# A nanobody against an ABM domain-containing protein

The starting design was a 122-residue nanobody modelled against an ABM domain-containing protein. All structures and outcomes here were predicted by computation rather than measured, and real binding may differ.

Target sequence: MLYTLVRLPKIKDGKDAEFREWFARSNEAFSKYPGFISRVLLEPNQGGNYASVVMHESLETFLAMHNSEEHDVLRNEVDAYFEGDPRPEFYTKVIG

Starting nanobody: QVQLQESGGGLVQPGGSLRLSCAASGYPLSRIDMNWVRQAPGEGREWVSGISRGRGTTYYADSVKGRFTIARDNVKNTLYLLMDSLKSDDTAVYYCARLPYPPTDVALAQYWGQGTQVTVSS

Structure prediction before any mutation:
């Protein structure tokens, strides 16, 4: 089981609602791909930027979704709301 | 069907320069993170440089930093690698590749070109 922690950049001033709508819409689209488990948006409690935790059954199912044209279109769309690049980090669950 | 075609390799003396090109067809490079990867004779593939989609943040392996420049032309749908101050250690087949994000593990590559040979000889 693959966990991906995505540290998101700052959202442009005035674009938070659009970004949240995008996240929900993209989450619905991605949930249909084989091996997708969950994708959540986290708001920081102590200042900072959003993060996302994404779970896939395997690296292969992550790559299949991440490399799809639908993902690429959605990812390019959200770039209009970002002030930087997202930073994904990959983890394997060892306890839980 | 996505096709990647590298060109611009050749034989060059140490200290010389080359510009590699990677022409893409069937898919816009503006949608994906693109990378250069090289493979020296008898070696595994080594990530060289990457450029992010959208804003175009550039990344370089330590071995090439300050000598190589990656660039993307979204109108021509072409990726470039400008190589300066070439050394014998740079001798390799150079590939352009889609990876999930730069810098990344080359084992994650989705698409590869056929490669272009760069030879730096005394």

Residues are numbered sequentially along each chain, not by an antibody scheme. All three binding loops (CDRs) reached the target. In CDR1, Tyr27 and Arg31 lay against the target helix bearing Glu69, Asp72 and Asn76. In CDR2, Arg53 met the same helix, while Ser52, Arg55 and Thr57 gathered around Asp85 in a target loop. In CDR3, Arg98 and Gln110 hydrogen-bonded to target Asn67, and Pro100, Tyr101 and Leu108 covered a hydrophobic patch formed by target Leu59, Leu63, Pro88 and Phe90.

Each candidate was made from the best design so far, called the template, and compared with it.

## The acidic helix

The first candidate carried Arg53His. The arginine had formed a salt bridge with target Asp72 and rested against target Arg75, despite their like charges. Against the template, the replacement was predicted to leave a poorer binder. His53 touched target Arg75 and Asn76 and hydrogen-bonded to Asp79, but the salt bridge was gone. A shorter, mostly neutral side chain probably could not stand in for arginine.

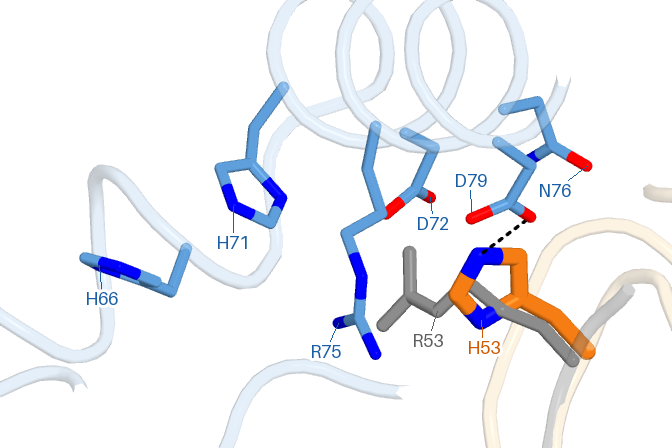
Arg53His near target Asp72, Arg75 and Asp79, with the old side chain gray, the new one orange and target residues blue. These views use one predicted model apiece and draw its polar contacts as dashes; the discussion ignores those that don't recur across predictions.

Tyr27His, Ser30Leu and Arg31Trp came together. Tyr27 had packed against target Glu69 and Asp72, hydrogen-bonding to the latter. Ser30 had grazed target Asn76, while Arg31 had lain against it and paired with target Glu69. The modelled interface was far less stable. No reliable placement emerged, so contacts could not show which replacement was responsible.

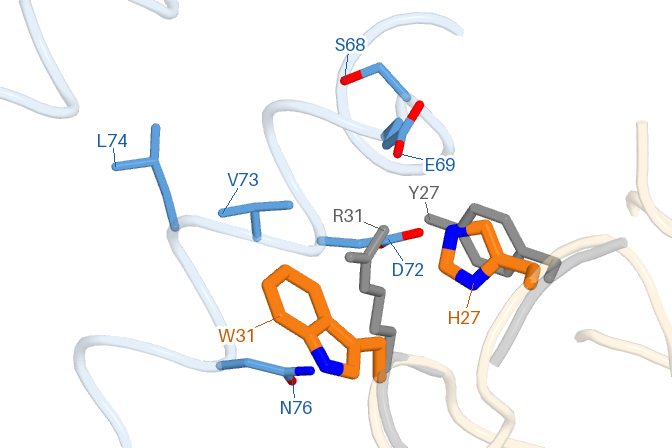
Arg31Trp and Tyr27His laid onto the template's pose, near target Glu69, Asp72 and Asn76.

Another candidate combined Tyr27Asn, Ser52Asn and Tyr59Asn. Tyr27 had lain on target Glu69 and Asp72, Ser52 had hydrogen-bonded to target Asp85, and Tyr59 had brushed that aspartate. With these introduced, binding was predicted to weaken. Asn52 kept the hydrogen bond, but Asn27 scarcely reached target Asp72, Asn59 made no lasting contact, and binder Arg31 lost its salt bridge. Removing the ring at position 27 may have loosened CDR1.

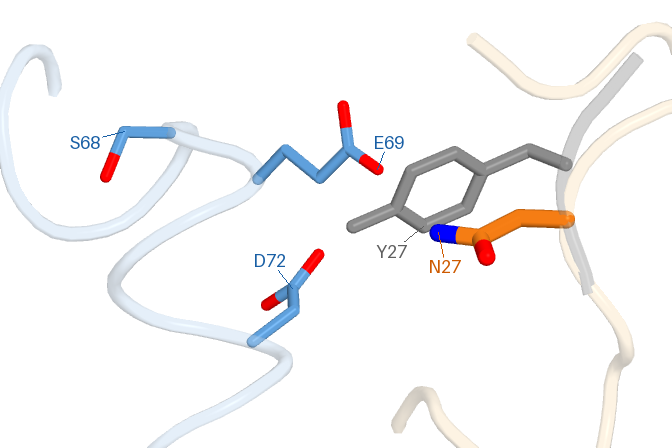
Tyr27Asn beside target Ser68, Glu69 and Asp72.

## The hydrophobic patch and the helix beside it

Leu108Phe changed a CDR3 residue that had rested on target Leu59 and Leu63. It was expected to strengthen the complex, and this candidate became the template. Phe108 kept both partners and also reached target Phe90, suggesting that the larger aromatic side chain covered the patch more fully.

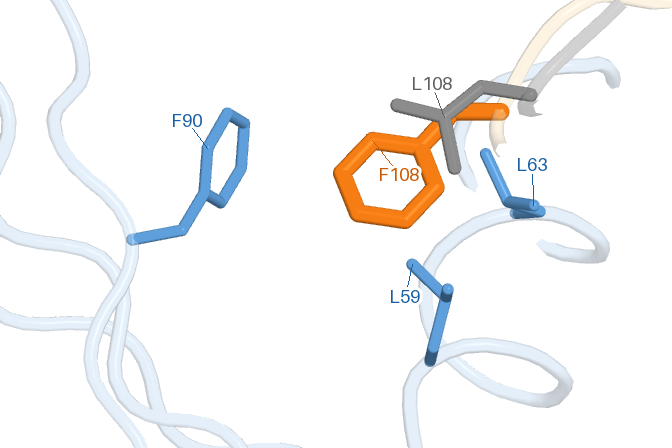
Leu108Phe with target Leu59, Leu63 and Phe90.

Arg53Lys exchanged the arginine that paired with target Asp72 and leaned on Arg75 for another positive residue. The prediction was a far poorer binder than the template, with no dependable pose. Charge alone was apparently insufficient. Arginine's flat guanidinium group can stack and share hydrogen bonds in ways that lysine's amine cannot.

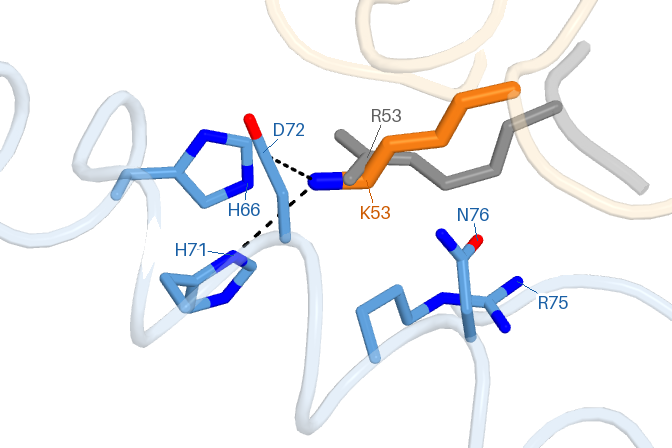
Arg53Lys near target Asp72 and Arg75.

Gly54Asn, Tyr101Ala and Ala107Glu were tried together. Gly54 had just reached target Asp79, Tyr101 had covered target Pro86, Arg87 and Pro88, and Ala107 had lacked a steady partner. The predicted interface was more stable, and all three replacements entered the template.

Asn54 hydrogen-bonded to target Asn76 and Asp79, Ala101 kept target Pro88, and Glu107 grazed target Leu59. Binder Pro100 and Thr104 settled onto target Phe90, although CDR1 lost its contacts with target Glu69 and its hydrogen bond to Asp72. The new polar bonds or the repacked CDR3 could explain the gain, but neither was tested alone.

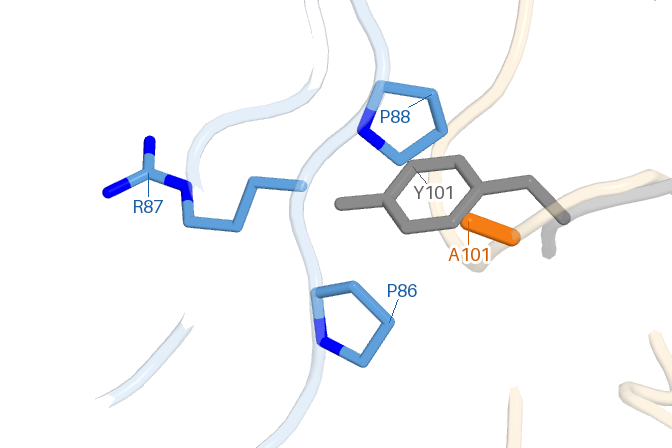
Tyr101Ala beside target Pro86, Arg87 and Pro88.

Next came Tyr27Lys, Arg53Asp and Pro100Phe. Tyr27 had touched target Asp72, Arg53 target Arg75, and Pro100 target Phe62 and Phe90. Once these were introduced, predicted binding weakened sharply, and the nanobody could not be placed with confidence. An aspartate facing an acidic helix and a bulky ring replacing a rigid proline were both plausible causes.

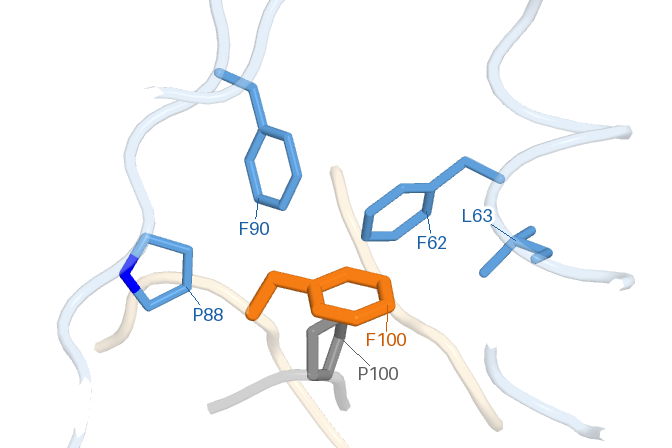
Pro100Phe among target Phe62, Leu63, Pro88 and Phe90.

## Around target Asn76

Pro28Lys, Arg31Met and Ala101Phe formed one candidate. Pro28 had made no steady contact, Arg31 had packed against target Asn76 and hydrogen-bonded to it through its own backbone, and Ala101 had touched target Pro88. The set was expected to weaken the complex. Lys28 stayed free, Met31 lay on target Asp72 and Val73, and Phe101 still met target Pro88. Binder Pro100 and Thor104, however, left target Phe90, perhaps because a large ring at position 101 disturbed CDR3.

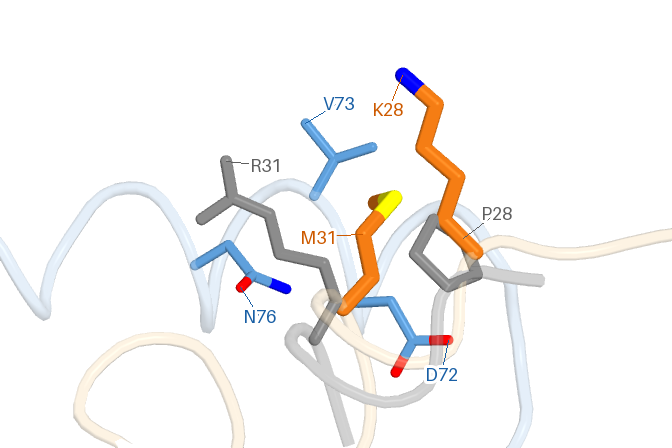
Arg31Met and Pro28Lys with target Asp72, Val73 and Asn76.

Arg31Met was then tried alone, again replacing the arginine that lay on target Asn76. It was predicted to leave the binder about as good as the template, which was retained. Met31 kept the backbone hydrogen bond and packed against target Asp72, Val73 and Asn76, while other contacts came and went. The preceding loss therefore probably involved Pro28Lys or Ala101Phe.

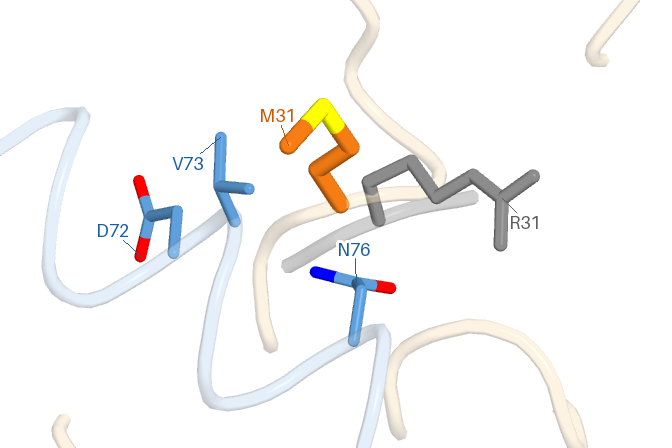
Arg31Met beside target Asp72, Val73 and Asn76.

Arg53Gly removed a side chain that, in this template, rested on target Arg75 without a salt bridge to Asp72. The computed interface was less stable. Gly53 had no lasting contact, and binder Arg31 stopped packing against target Asn76. Arginine's packing seemed to matter in itself, though glycine may also have made the loop more flexible.

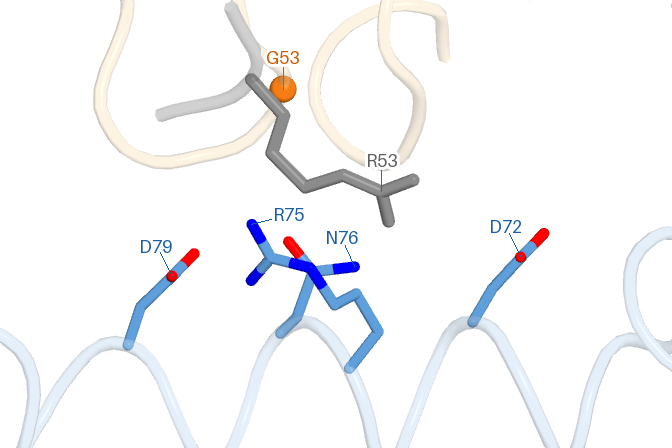
Arg53Gly near target Asp72, Arg75, Asn76 and Asp79.

Tyr27His, Asn54Tyr, Thr104Tyr and Tyr111Ser spanned all three loops. Tyr27 had touched target Asp72, Asn54 had hydrogen-bonded to target Asn76 and Asp79, Thr104 had lain on target Phe90, and Tyr111 had skimmed target Asn67. With these in place, binding was predicted to weaken greatly. The nanobody shifted, with Tyr54 bonding to target His71 and Asp72 and resting on Arg75, and the other new residues finding no steady partner. Tyrosine may have been too long for asparagine's site, although its effect was not isolated.

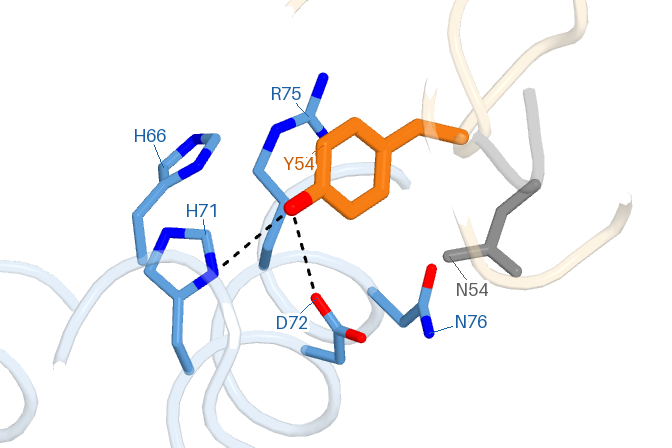
Asn54Tyr near target His71, Asp72 and Arg75, with the old binder laid onto the new pose.

## The target's Asp85 loop

Ser52Tyr, Arg55Tyr and Tyr59Phe all fell in CDR2. Ser52 and Tyr59 had hydrogen-bonded to target Asp85, while Arg55 had formed a salt bridge with it and bonded to the backbone of target Phe82 and Gly84. These replacements were expected to weaken the complex severely. No trustworthy pose remained, plausibly because aromatic rings could not reproduce that charged, polar network.

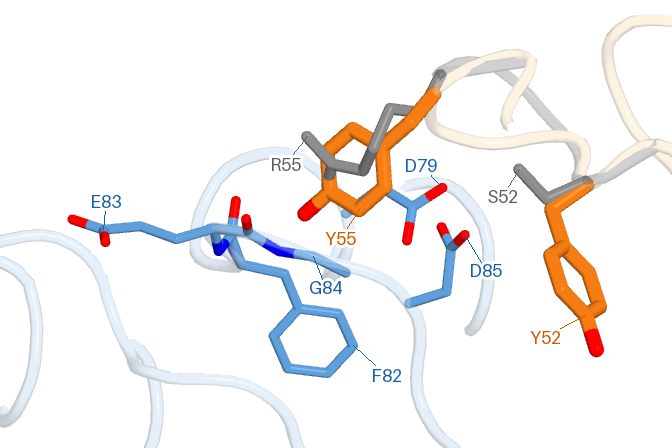
Arg55Tyr and Ser52Tyr laid onto the template's pose, near target Phe82, Gly84 and Asp85.

Arg31Leu, Ser52Lys, Arg55Gly and Glu107Asp followed. Arg31 had met target Asn76, Ser52 and Arg55 had held the target's Asp85 loop, and Glu107 had brushed target Leu59. Against the template, this was predicted to be a much poorer binder, and its placement was uncertain. Loss of Arg55 was again a suspect, but position 52 had changed both times too.

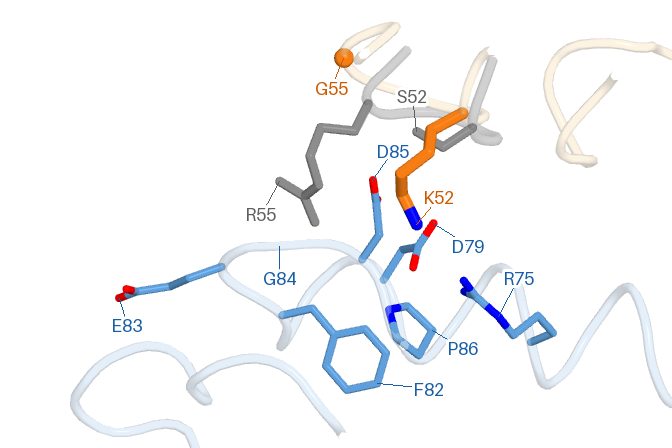
Arg55Gly and Ser52Lys laid onto the template's pose, near target Asp79, Gly84 and Asp85.

## Across the hydrophobic patch and the acidic face

One candidate joined Tyr27Glu, Glu107Phe, Phe108Trp and Gln110Leu. Tyr27 had touched target Asp72, Glu107 had grazed target Leu59, Phe108 had sat against target Leu2, Leu59 and Phe90, and Gln110 had hydrogen-bonded to target Asn67 and the His66 backbone. The modelled interface was far less stable, with no reliable pose. Charge repulsion at position 27, crowding at 108 and lost hydrogen bonds at 110 were all possible reasons.

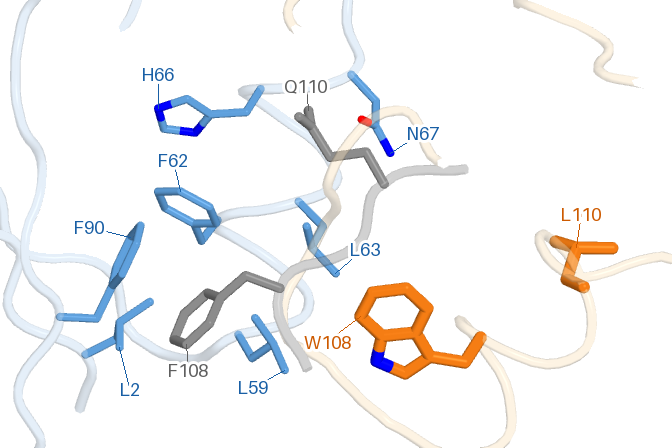
Phe108Trp and Gln110Leu laid onto the template's pose, near target Leu59, Asn67 and Phe90.

Arg31Met returned alongside Ser52Thr, Thr57Ser and Pro103Met. Arg31 had lain on target Asn76, Ser52 and Thr57 had hydrogen-bonded to target Asp85, and Pro103 had lacked a steady contact. With these introduced, binding was predicted to improve, and the candidate became the template.

Met31 packed against target Asp72 and Val73, Thr52 rested on target Asp85, Ser57 kept the hydrogen bond, and Met103 stayed free. Binder Tyr27 and Arg53 regained their hydrogen bond and salt bridge to target Asp72. Arg31Met alone had restored those too without a gain, so the other replacements probably contributed, though the contacts did not show how.

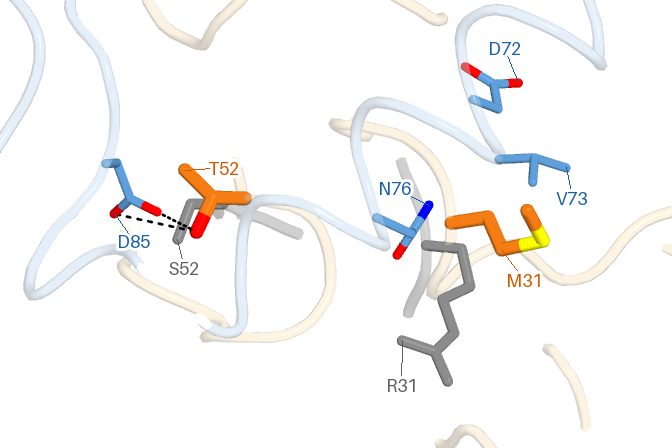
Arg31Met and Ser52Thr with target Asp72, Val73, Asn76 and Asp85.

Phe108Ile replaced a ring that by now touched target Leu2, Leu59, Phe62, Leu63 and Phe90. It was expected to weaken the complex greatly. Ile108 retained only target Leu59 and Phe90. Like the original leucine, isoleucine was hydrophobic but apparently lacked the size and shape to span the patch.

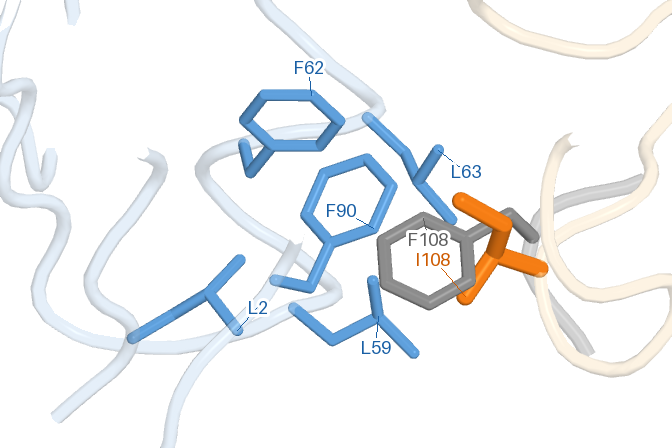
Phe108Ile among target Leu2, Leu59, Phe62, Leu63 and Phe90.

Thr52Tyr, Asn54His and Ser57Arg were made together. Thr52 and Ser57 had contacted target Asp85, and Asn54 had bonded to target Asn76 and Asp79. The prediction was a far poorer binder than the template. Tyr52 made new hydrogen bonds to target Arg75 and Asp79, but His54 and Arg57 hardly reached the former partners, and binder Arg53 and Arg98 lost bonds to target Asp72 and Asn67, respectively. The larger side chains may have displaced their neighbours.

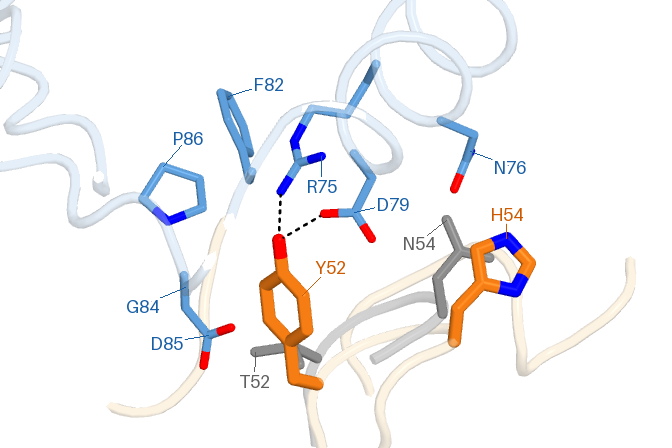
Thr52Tyr and Asn54His near target Arg75, Asn76, Asp79 and Asp85.

Ser57Glu changed the serine that hydrogen-bonded to target Asp85. The predicted interface was about as stable as before, and the template stayed. Glu57 put a negative charge near that aspartate, while binder Arg55 gained contacts with target Phe82 and the Asp79 backbone. These may have offset the repulsion, or the serine's bond may have mattered little.

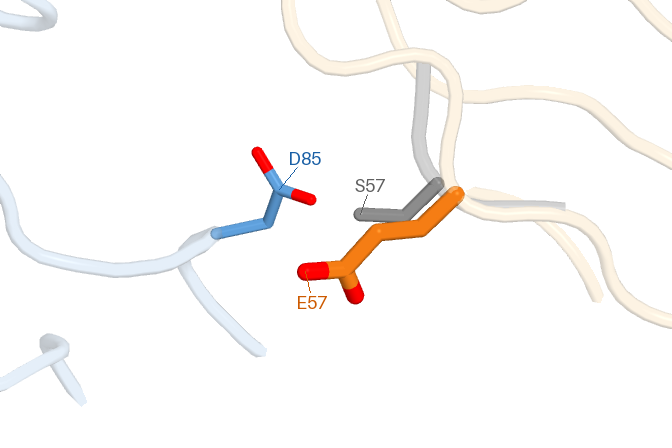
Ser57Glu beside target Asp85.

## The whole interface

The best design carried Leu108Phe, then Gly54Asn, Tyr101Ala and Ala107Glu, then Arg31Met, Ser52Thr, Thr57Ser and Pro103Met. It was predicted to be a far better binder than the starting design, and its interface was modelled with confidence.

Final nanobody: QVQLQESGGGLVQPGGSLRLSCAASGYPLSMIDMNWVRQAPGEGREWVSGITRNRGSTYYADSVKGRFTIARDNVKNTLYLLMDSLKSDDTAVYYCARLPAPMTDVEFAQYWGQGTQVTVSS

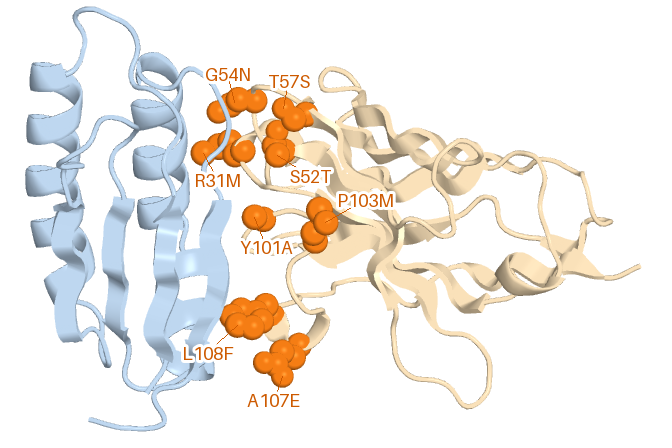
The final complex, with the target pale blue, the binder pale orange and side chains that differ from the start as orange spheres.

On the target's hydrophobic patch, the predictions favored phenylalanine at binder position 108 over leucine or isoleucine, the only gain traced to a single replacement. Compact Pro100, Ala101 and Thr104 accompanied it, and candidates that enlarged them fared worse, though always with other changes.

Along the target's helices, they favored arginine at binder position 53, where histidine, lysine and glycine each fell short. Combined replacements suggested keeping binder Tyr27 against target Asp72 and binder Asn54 between target Asn76 and Asp79. Binder position 31 accepted arginine or methionine, while binder Arg98 and Gln110 supplied hydrogen bonds to target Asn67.

At the target's Asp85 loop, the favored designs kept binder Arg55 and a small hydroxyl side chain at position 52, while position 57 was more tolerant. Overall, the predictions argued against giving up either of these CDR2 arginines, crowding binder positions 52 and 54, or trading the ring at 108 for a smaller aliphatic side chain.